Q: The target is a siderophore-interacting protein from Asaia: MGGPKASNIPHERLTSHLLIADDTGLPAIARTLEELSPEHSAVVVLDTQESDKTYPLTSRAWVDLFRCDRAAGQSLADLLRLVVLPATETLNVWIAAEIDTVRALRDHLVNEEAIPRNRIRAAGYWRRNTEAAGARVDD
The starting minibinder is: DKEEFLEYFYVIAELNNIELSEELEKAIVEFYDFIESYNLSEKEQRKFISGFFRELKKKGGDPKDILNAIKKAIAEQ

Computed backbone of the complex, before any changes:
């Protein structure tokens, strides 16, 4: 192994981002978007309530945005099947959602989209009266 | 439909700090009409739409030139 000198870390080549959130994870994804480099790109996939359409999202990176149609019962997994995902070679995935949703999405991405598990970062949240900040799932 | 497409266009333009102008809006409507004339899947349509906006964000992008290039690419499929 070439050692930990930072230059061999795969994340340095990860210039494309898939950011997935529900209502509980929207603020975390928004913060991630603000931190991206201008030469990066992000595909944001959201399952959030209608009032969250005005939630501020800003980024220096190129951003594409897809929202689940809750009236039609469209799930995050359904929407992901319609989205053209970035090439796996440069892809970094961020999931910030309710903890059961995080587990299901991670399994979907690994099994159906063949994304390596080490490309997926996740923060799981509890829905109601959550005392804990975000718990990481299978870091 | 055209209303949903225009709403998507405005959201993407705002997210990417693309300045709106009447010339750009006309180009986008022409683009939508062109896309509708082909039997493309929703995924294919979104690919071309995203490509249009990505090129538009690059400095010096002219909406008419970008539109014509995409029309050519679609016609050659």
């Amino acid at each position: 192994m070439g050692g930990p000198k930072a230059s061999n870390i795969p994340h340095e080549r990860l210039t494309s981002h898939l950011l997935i959130a529900d209502d509980t994870g929207l603020p975390a994804i928004a913060r991630t978007l603000e931190e991206l480099s201008p030469e990066h790109s992000a595909v944001v996939v959201l399952d959030t309530q209608e009032s969250d359409k005005t939630y501020p999202l800003t980024s220096r990176a190129w951003v594409d945005l897809f929202r689940c149609d809750r009236a039609a019962g469209q799930s995050l997994a359904d929407l992901l099947r319609l989205v053209v995902l970035p090439a796996t070679e440069t892809l970094n995935v961020w999931i910030a959602a309710e903890i059961d949703t995080v587990r299901a999405l991670r399994d979907h991405l690994v099994n159906e989209e063949a994304i390596p598990r080490n490309r997926i970062r996740a923060a799981g949240y509890w829905r109601r009266n959550t005392e804990a900040a975000g718990a990481r799932v299978d870091d | 439909d055209k209303e949903e497409f225009l709403e998507y266009f405005y959201v993407i333009a705002e997210l990417n700090n693309i300045e709106l102008s009447e010339e750009l809006e006309k180009a986008i409507v022409e683009f939508y009409d062109f896309i509708e004339s082909y039997n493309l899947s929703e995924k294919e349509q979104r690919k071309f739409i995203s490509g249009f906006f990505r090129e538009l964000k690059k400095k010096g992008g002219d909406p008419k030139d970008i539109l014509n290039a995409i029309k050519k690419a679609i016609a050659e499929q």

A: All structures and binding outcomes here are computed, and none has been checked by experiment.

Q: What does I12T do in the binder's first helix?

A: It is predicted to impair binding. I12 packs against the target's W62 and D64, and with threonine there is no reliable pose. The smaller, more polar side chain may cover that strand less well in this setting.

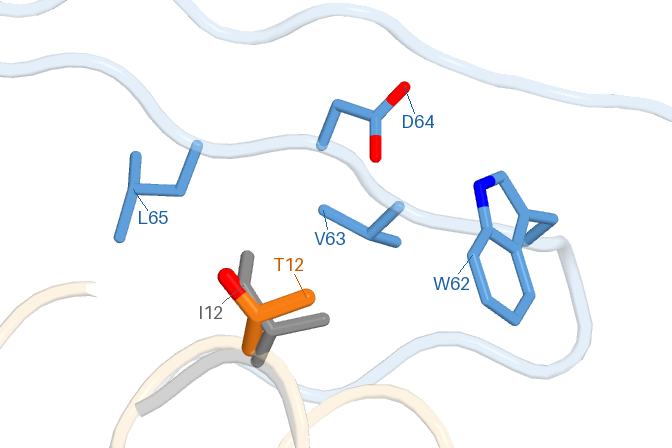
I12T near target W62, V63, D64 and L65, with the old side chain gray, the new one orange and the target blue. The close-ups each come from a single predicted structure, whose polar contacts are dashed; a bond that most other predictions lack is treated as absent in the text.

Q: What about E4F with Y8F, in the same helix?

A: The pair is computed to be unfavorable. E4 has no steady target contact, and Y8 only grazes the target's D64 and L65. Those sparse contacts don't explain why the pose becomes uncertain.

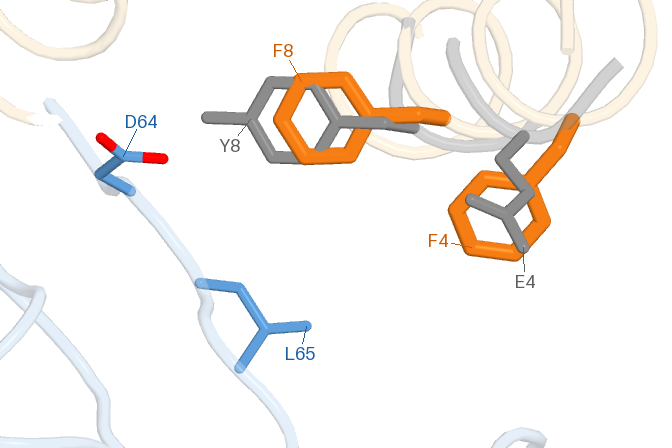
Y8F and E4F overlaid on the baseline pose, near target D64 and L65.

Q: And N16Y?

A: Predicted binding is about unchanged, so the baseline stays. N16 packs against the target's W62 and V63 and hydrogen-bonds to the V63 backbone. Tyrosine instead meets the target's F66 in a different pose, so the similar outcome conceals a rearranged interface.

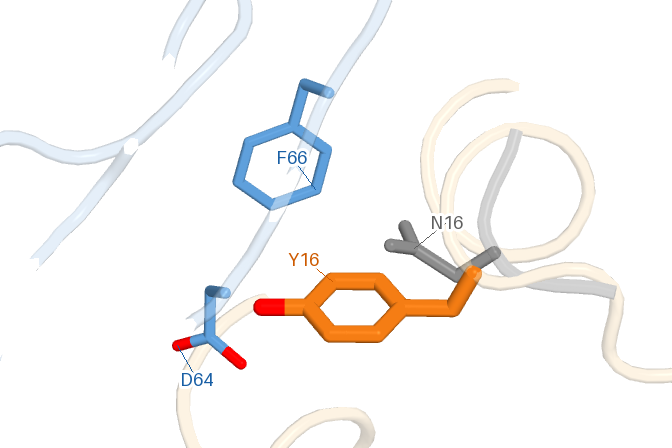
N16Y near target D64 and F66, with the old binder overlaid on the new pose.

Q: How do Y8F and I12T fare together?

A: They are predicted to impair binding, and no dependable pose emerges. Since I12T alone does likewise, this says little about Y8F.

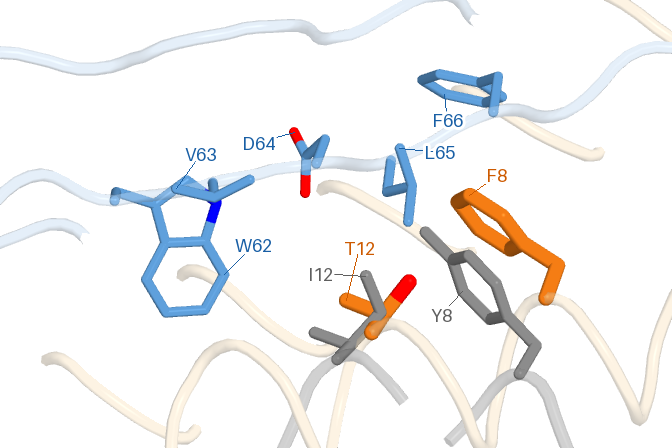
I12T and Y8F beside target residues W62 through F66.

Q: What happens with E42W, R46K, F53Y and K57E in the third helix?

A: This design is computed to be unfavorable, with no settled pose. In the baseline, E42 brushes the target's L82, R46 lies against its F66, and F53 and K57 against its W62. K57 also hydrogen-bonds to the target's A61 backbone, which glutamate could not do. No single mutation can be blamed.

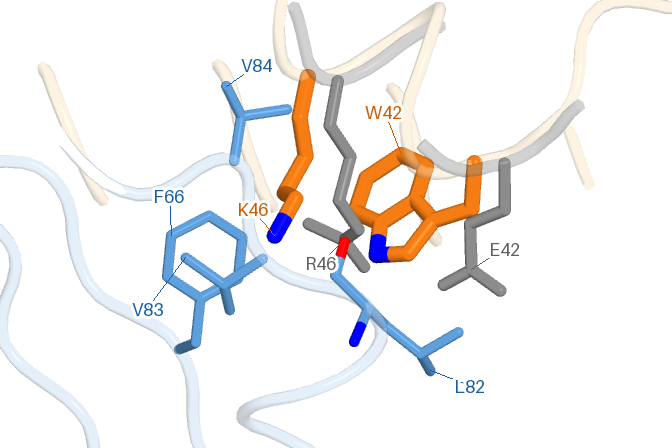
R46K and E42W overlaid on the baseline pose, near target F66, L82, V83 and V84.

Q: And E7F with F53L?

A: These are predicted to improve binding, and both enter the baseline. E7 only skims the target's K53, and F7 has no steady contact. The binder's L53 packs on target W62, as phenylalanine did. Elsewhere, binder Y8 now meets target F66, and binder S50 gains a hydrogen bond to target W62. Leucine may let the helix settle better, though neither mutation is isolated.

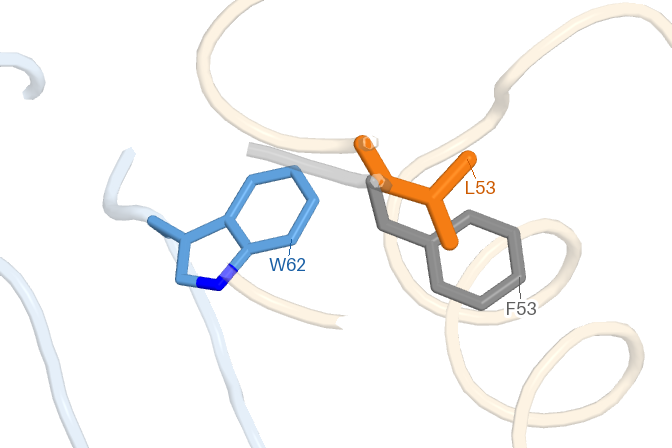
F53L beside target W62.

Q: What do I18N, K47G, L53I and K57E do?

A: They are predicted to impair binding severely, leaving the pose unresolved. The binder's loop residue I18, along with its L53 and K57, packs around target W62, while its K47 grazes target V84. Disturbing three tryptophan contacts could be costly, and glycine could also loosen the helix.

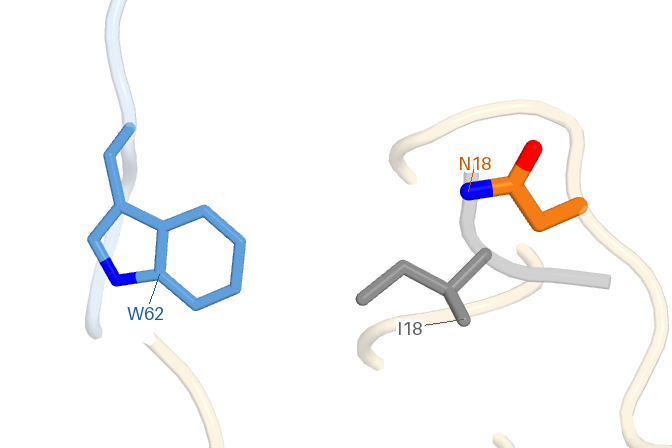
I18N overlaid on the baseline pose, beside target W62.

Q: What about N16L with S50V?

A: The combination is computed to be strongly unfavorable, with no credible pose. N16 hydrogen-bonds to the target's V63 backbone, and S50 to its W62 and D64. Neither hydrocarbon replacement can make those bonds, which may account for the loss.

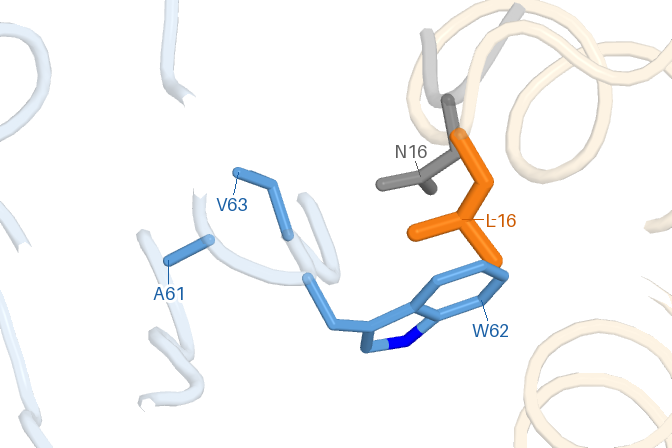
N16L overlaid on the baseline pose, near target A61, W62 and V63.

Q: And Y8F by itself?

A: It is predicted to improve binding greatly and joins the baseline. Both rings pack against the target's F66, but phenylalanine lacks the hydroxyl and may suit that nonpolar neighbor better. The binder's K43 also gains a hydrogen bond to the target's R81 backbone. The earlier designs containing Y8F had other mutations and a different baseline, so they were a poor guide.

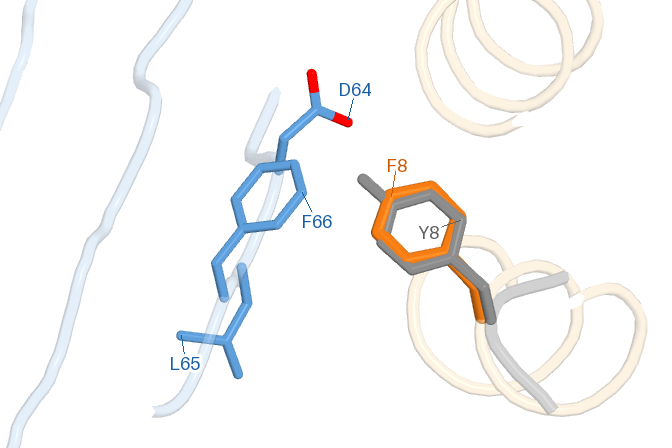
Y8F near target D64, L65 and F66.

Q: What does R46L do in the third helix?

A: It is computed to be highly unfavorable. Leucine still touches the target's F66, but two hydrogen bonds disappear: binder K43 to target R81, and binder S50 to target W62. Arginine's long, charged side chain, well suited to lying against an aromatic ring, may help position the helix.

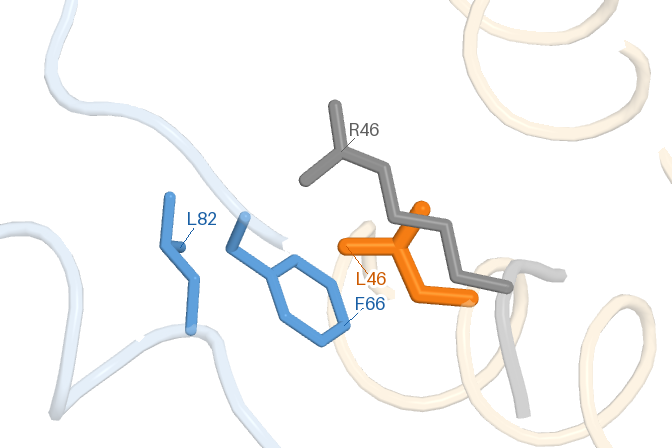
R46L near target F66 and L82.

Q: And I12T with R46F?

A: Together they are predicted to impair binding sharply. T12 keeps the target's W62 but loses D64, while F46 still packs on the target's F66. The same two hydrogen bonds vanish as with R46L, suggesting that hydrophobic contact alone cannot replace arginine, although I12T may contribute.

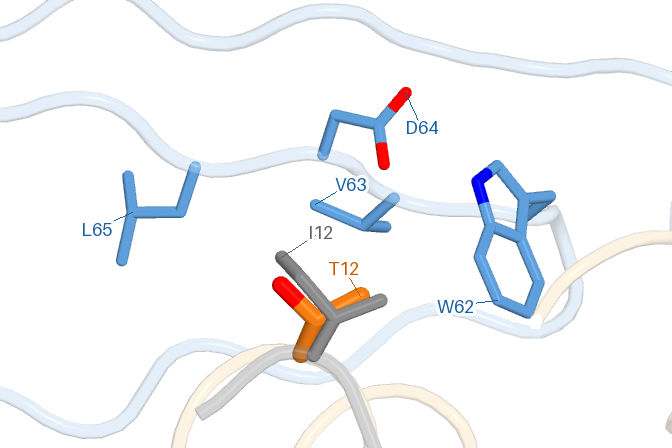
I12T beside target W62, V63, D64 and L65.

Q: How does the binder take K43F, S50Y, L53V and K57Y?

A: The set is computed to be very unfavorable, and its placement is uncertain. Besides its backbone bond, K43 packs along the target's L82, V83 and V84. The other three positions all contact target W62. Three new rings may crowd the interface, particularly in place of the small serine.

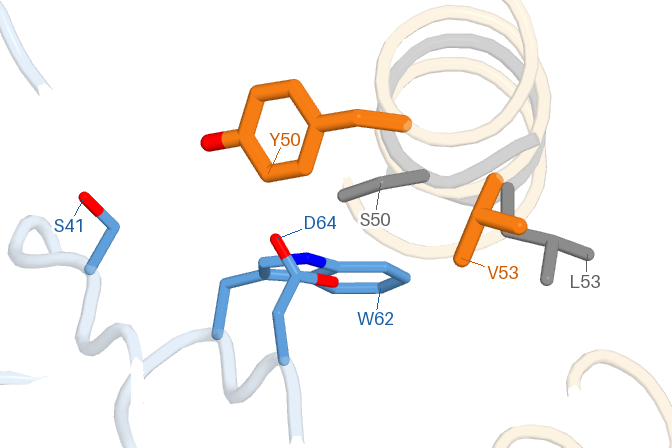
S50Y and L53V overlaid on the baseline pose, near target S41, W62 and D64.

Q: What about L53S with R54W?

A: They are predicted to impair binding heavily, with no trustworthy pose. Both original residues pack against the target's W62. Serine offers less nonpolar surface and tryptophan adds rigid bulk, so either could spoil the fit.

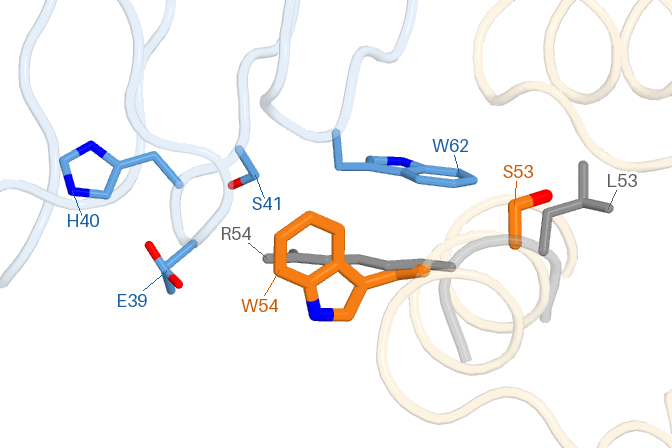
R54W and L53S overlaid on the baseline pose, near target E39, H40, S41 and W62.

Q: And S50T?

A: This is computed to be strongly unfavorable, and no pose is well defined. Threonine keeps a hydroxyl, but its extra methyl may prevent the geometry serine uses to bond with the target's W62 and D64. A tight space would also fit the results with valine and tyrosine.

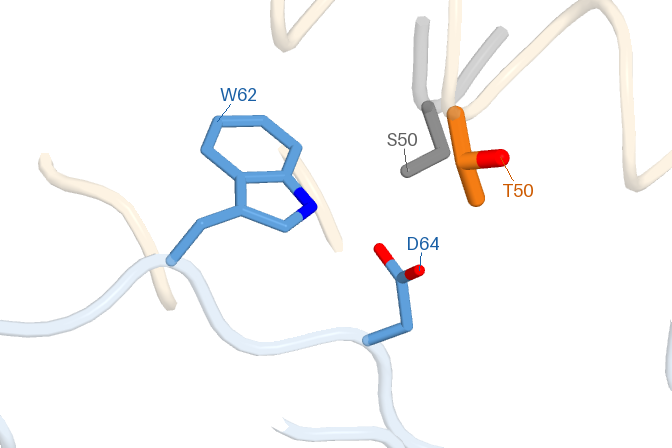
S50T beside target W62 and D64.

Q: What does V11S do in the first helix?

A: It is computed to be roughly neutral and is not kept. Neither side chain touches the target steadily. The binder's L15 gains contact with target V63, without a clear predicted benefit.

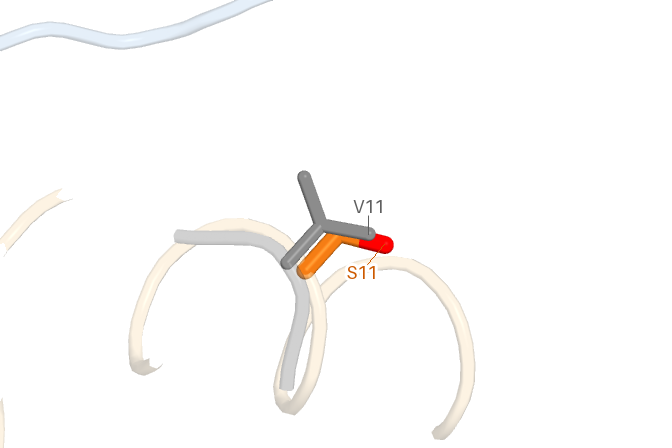
V11S, with no target residue close enough to draw.

Q: What about L15F, N16L, R54L and K57E?

A: These are predicted to impair binding markedly, and the pose is unreliable. L15 rests against the target's L65, and the other three against its W62. N16L again removes the group that bonds to the target's V63 backbone, but that is only one possible cause.

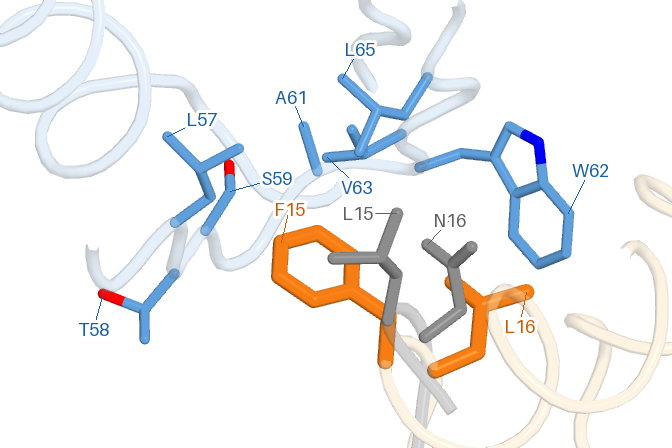
L15F and N16L overlaid on the baseline pose, near target L57, W62, V63 and L65.

Q: And N16W with K43W?

A: The pair is computed to be highly unfavorable, with no clear pose. Bulky rings replace two residues that hydrogen-bond to the target's backbone, at V63 and R81 respectively, and they may fit poorly so near the main chain.

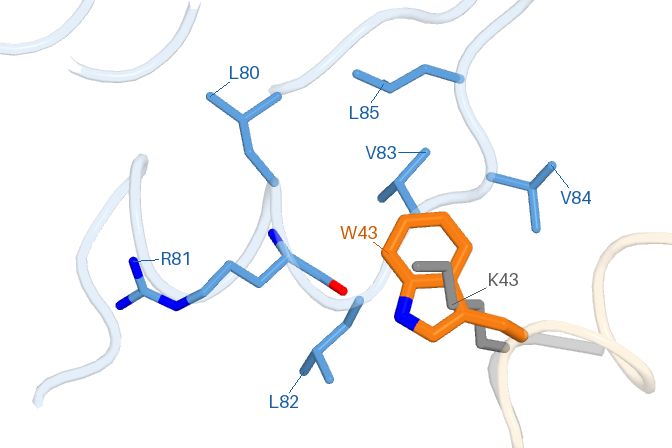
K43W overlaid on the baseline pose, beside target residues L80 through L85.

Q: What comes of F7E, I12T, L15I and A27V?

A: They are predicted to improve binding, and all four enter the baseline. The restored E7 forms a salt bridge with target K53, where F7 had no steady contact. I15 reaches the target's L57 and V63 as well as leucine's partner L65, which binder V11 now also touches. T12 keeps target W62 but loses D64, and V27, in the second helix, has no steady contact.

The salt bridge and broader packing may outweigh the loss of binder K43's bond to target R81. I12T is tolerated in this company, though not necessarily helpful.

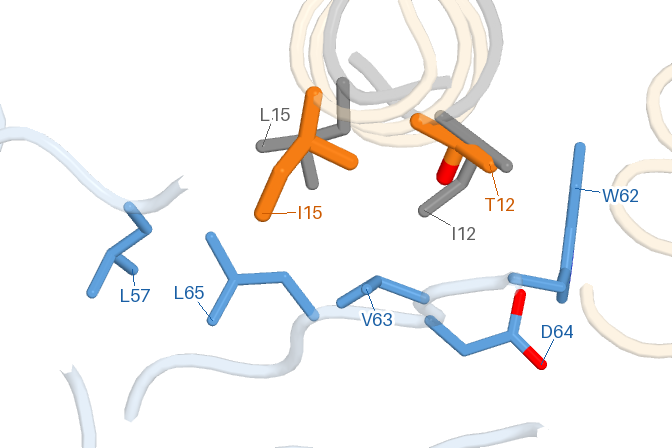
I12T and L15I near target L57, W62, V63, D64 and L65.

Q: And E4F with E44M?

A: They are computed to be unfavorable, so the baseline stays. Neither position contacts the target steadily before or after, so the contacts offer no explanation.

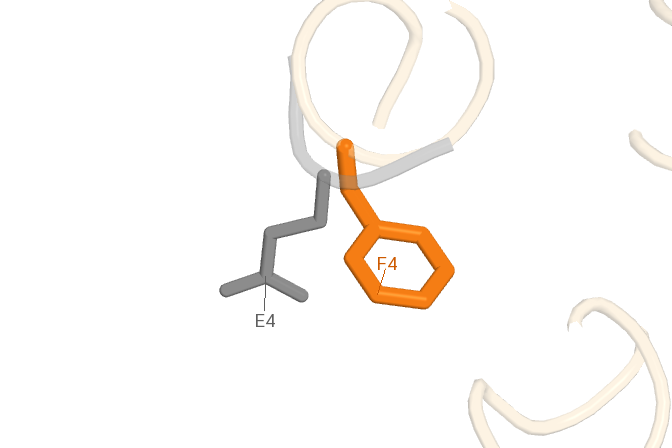
E4F, with no target residue close enough to draw.

Q: Which design is best overall?

A: The one that adds F7E, I12T, L15I and A27V to the earlier gains. It differs from the start by Y8F, I12T, L15I, A27V and F53L, has a confidently modelled interface, and is predicted to bind far better: DKEEFLEFFYVTAEINNIELSEELEKVIVEFYDFIESYNLSEKEQRKFISGFLRELKKKGGDPKDILNAIKKAIAEQ

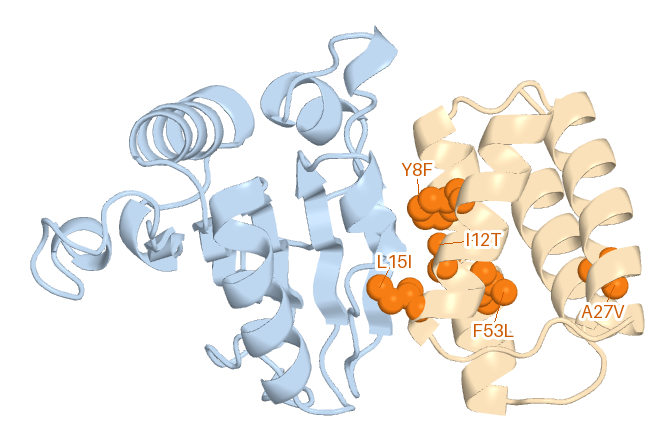
The final complex, with the target pale blue, the binder pale orange and side chains that differ from the start as orange spheres.

Q: What does this target want from a binder?

A: The predictions favor covering the target's strand from W62 to F66. Its W62 is surrounded by binder T12, N16, I18, L53, R54 and K57, while its F66 suits phenylalanine at binder position 8 and arginine at 46. Hydrogen bonds come from a small serine at 50, to target W62 and D64, and asparagine at 16, to the target's V63 backbone.

Around this core, binder V11 and I15 provide aliphatic packing on target L65, binder E7 pairs with target K53, and the long binder lysines K43 and K47 lie against the target's V84 loop.

The predictions argue against enlarging S50, making R46 hydrophobic, or replacing several of the tryptophan's neighbors at once. Evidence from grouped mutations is less certain, and I12T and Y8F show why a mutation is best judged in its own setting.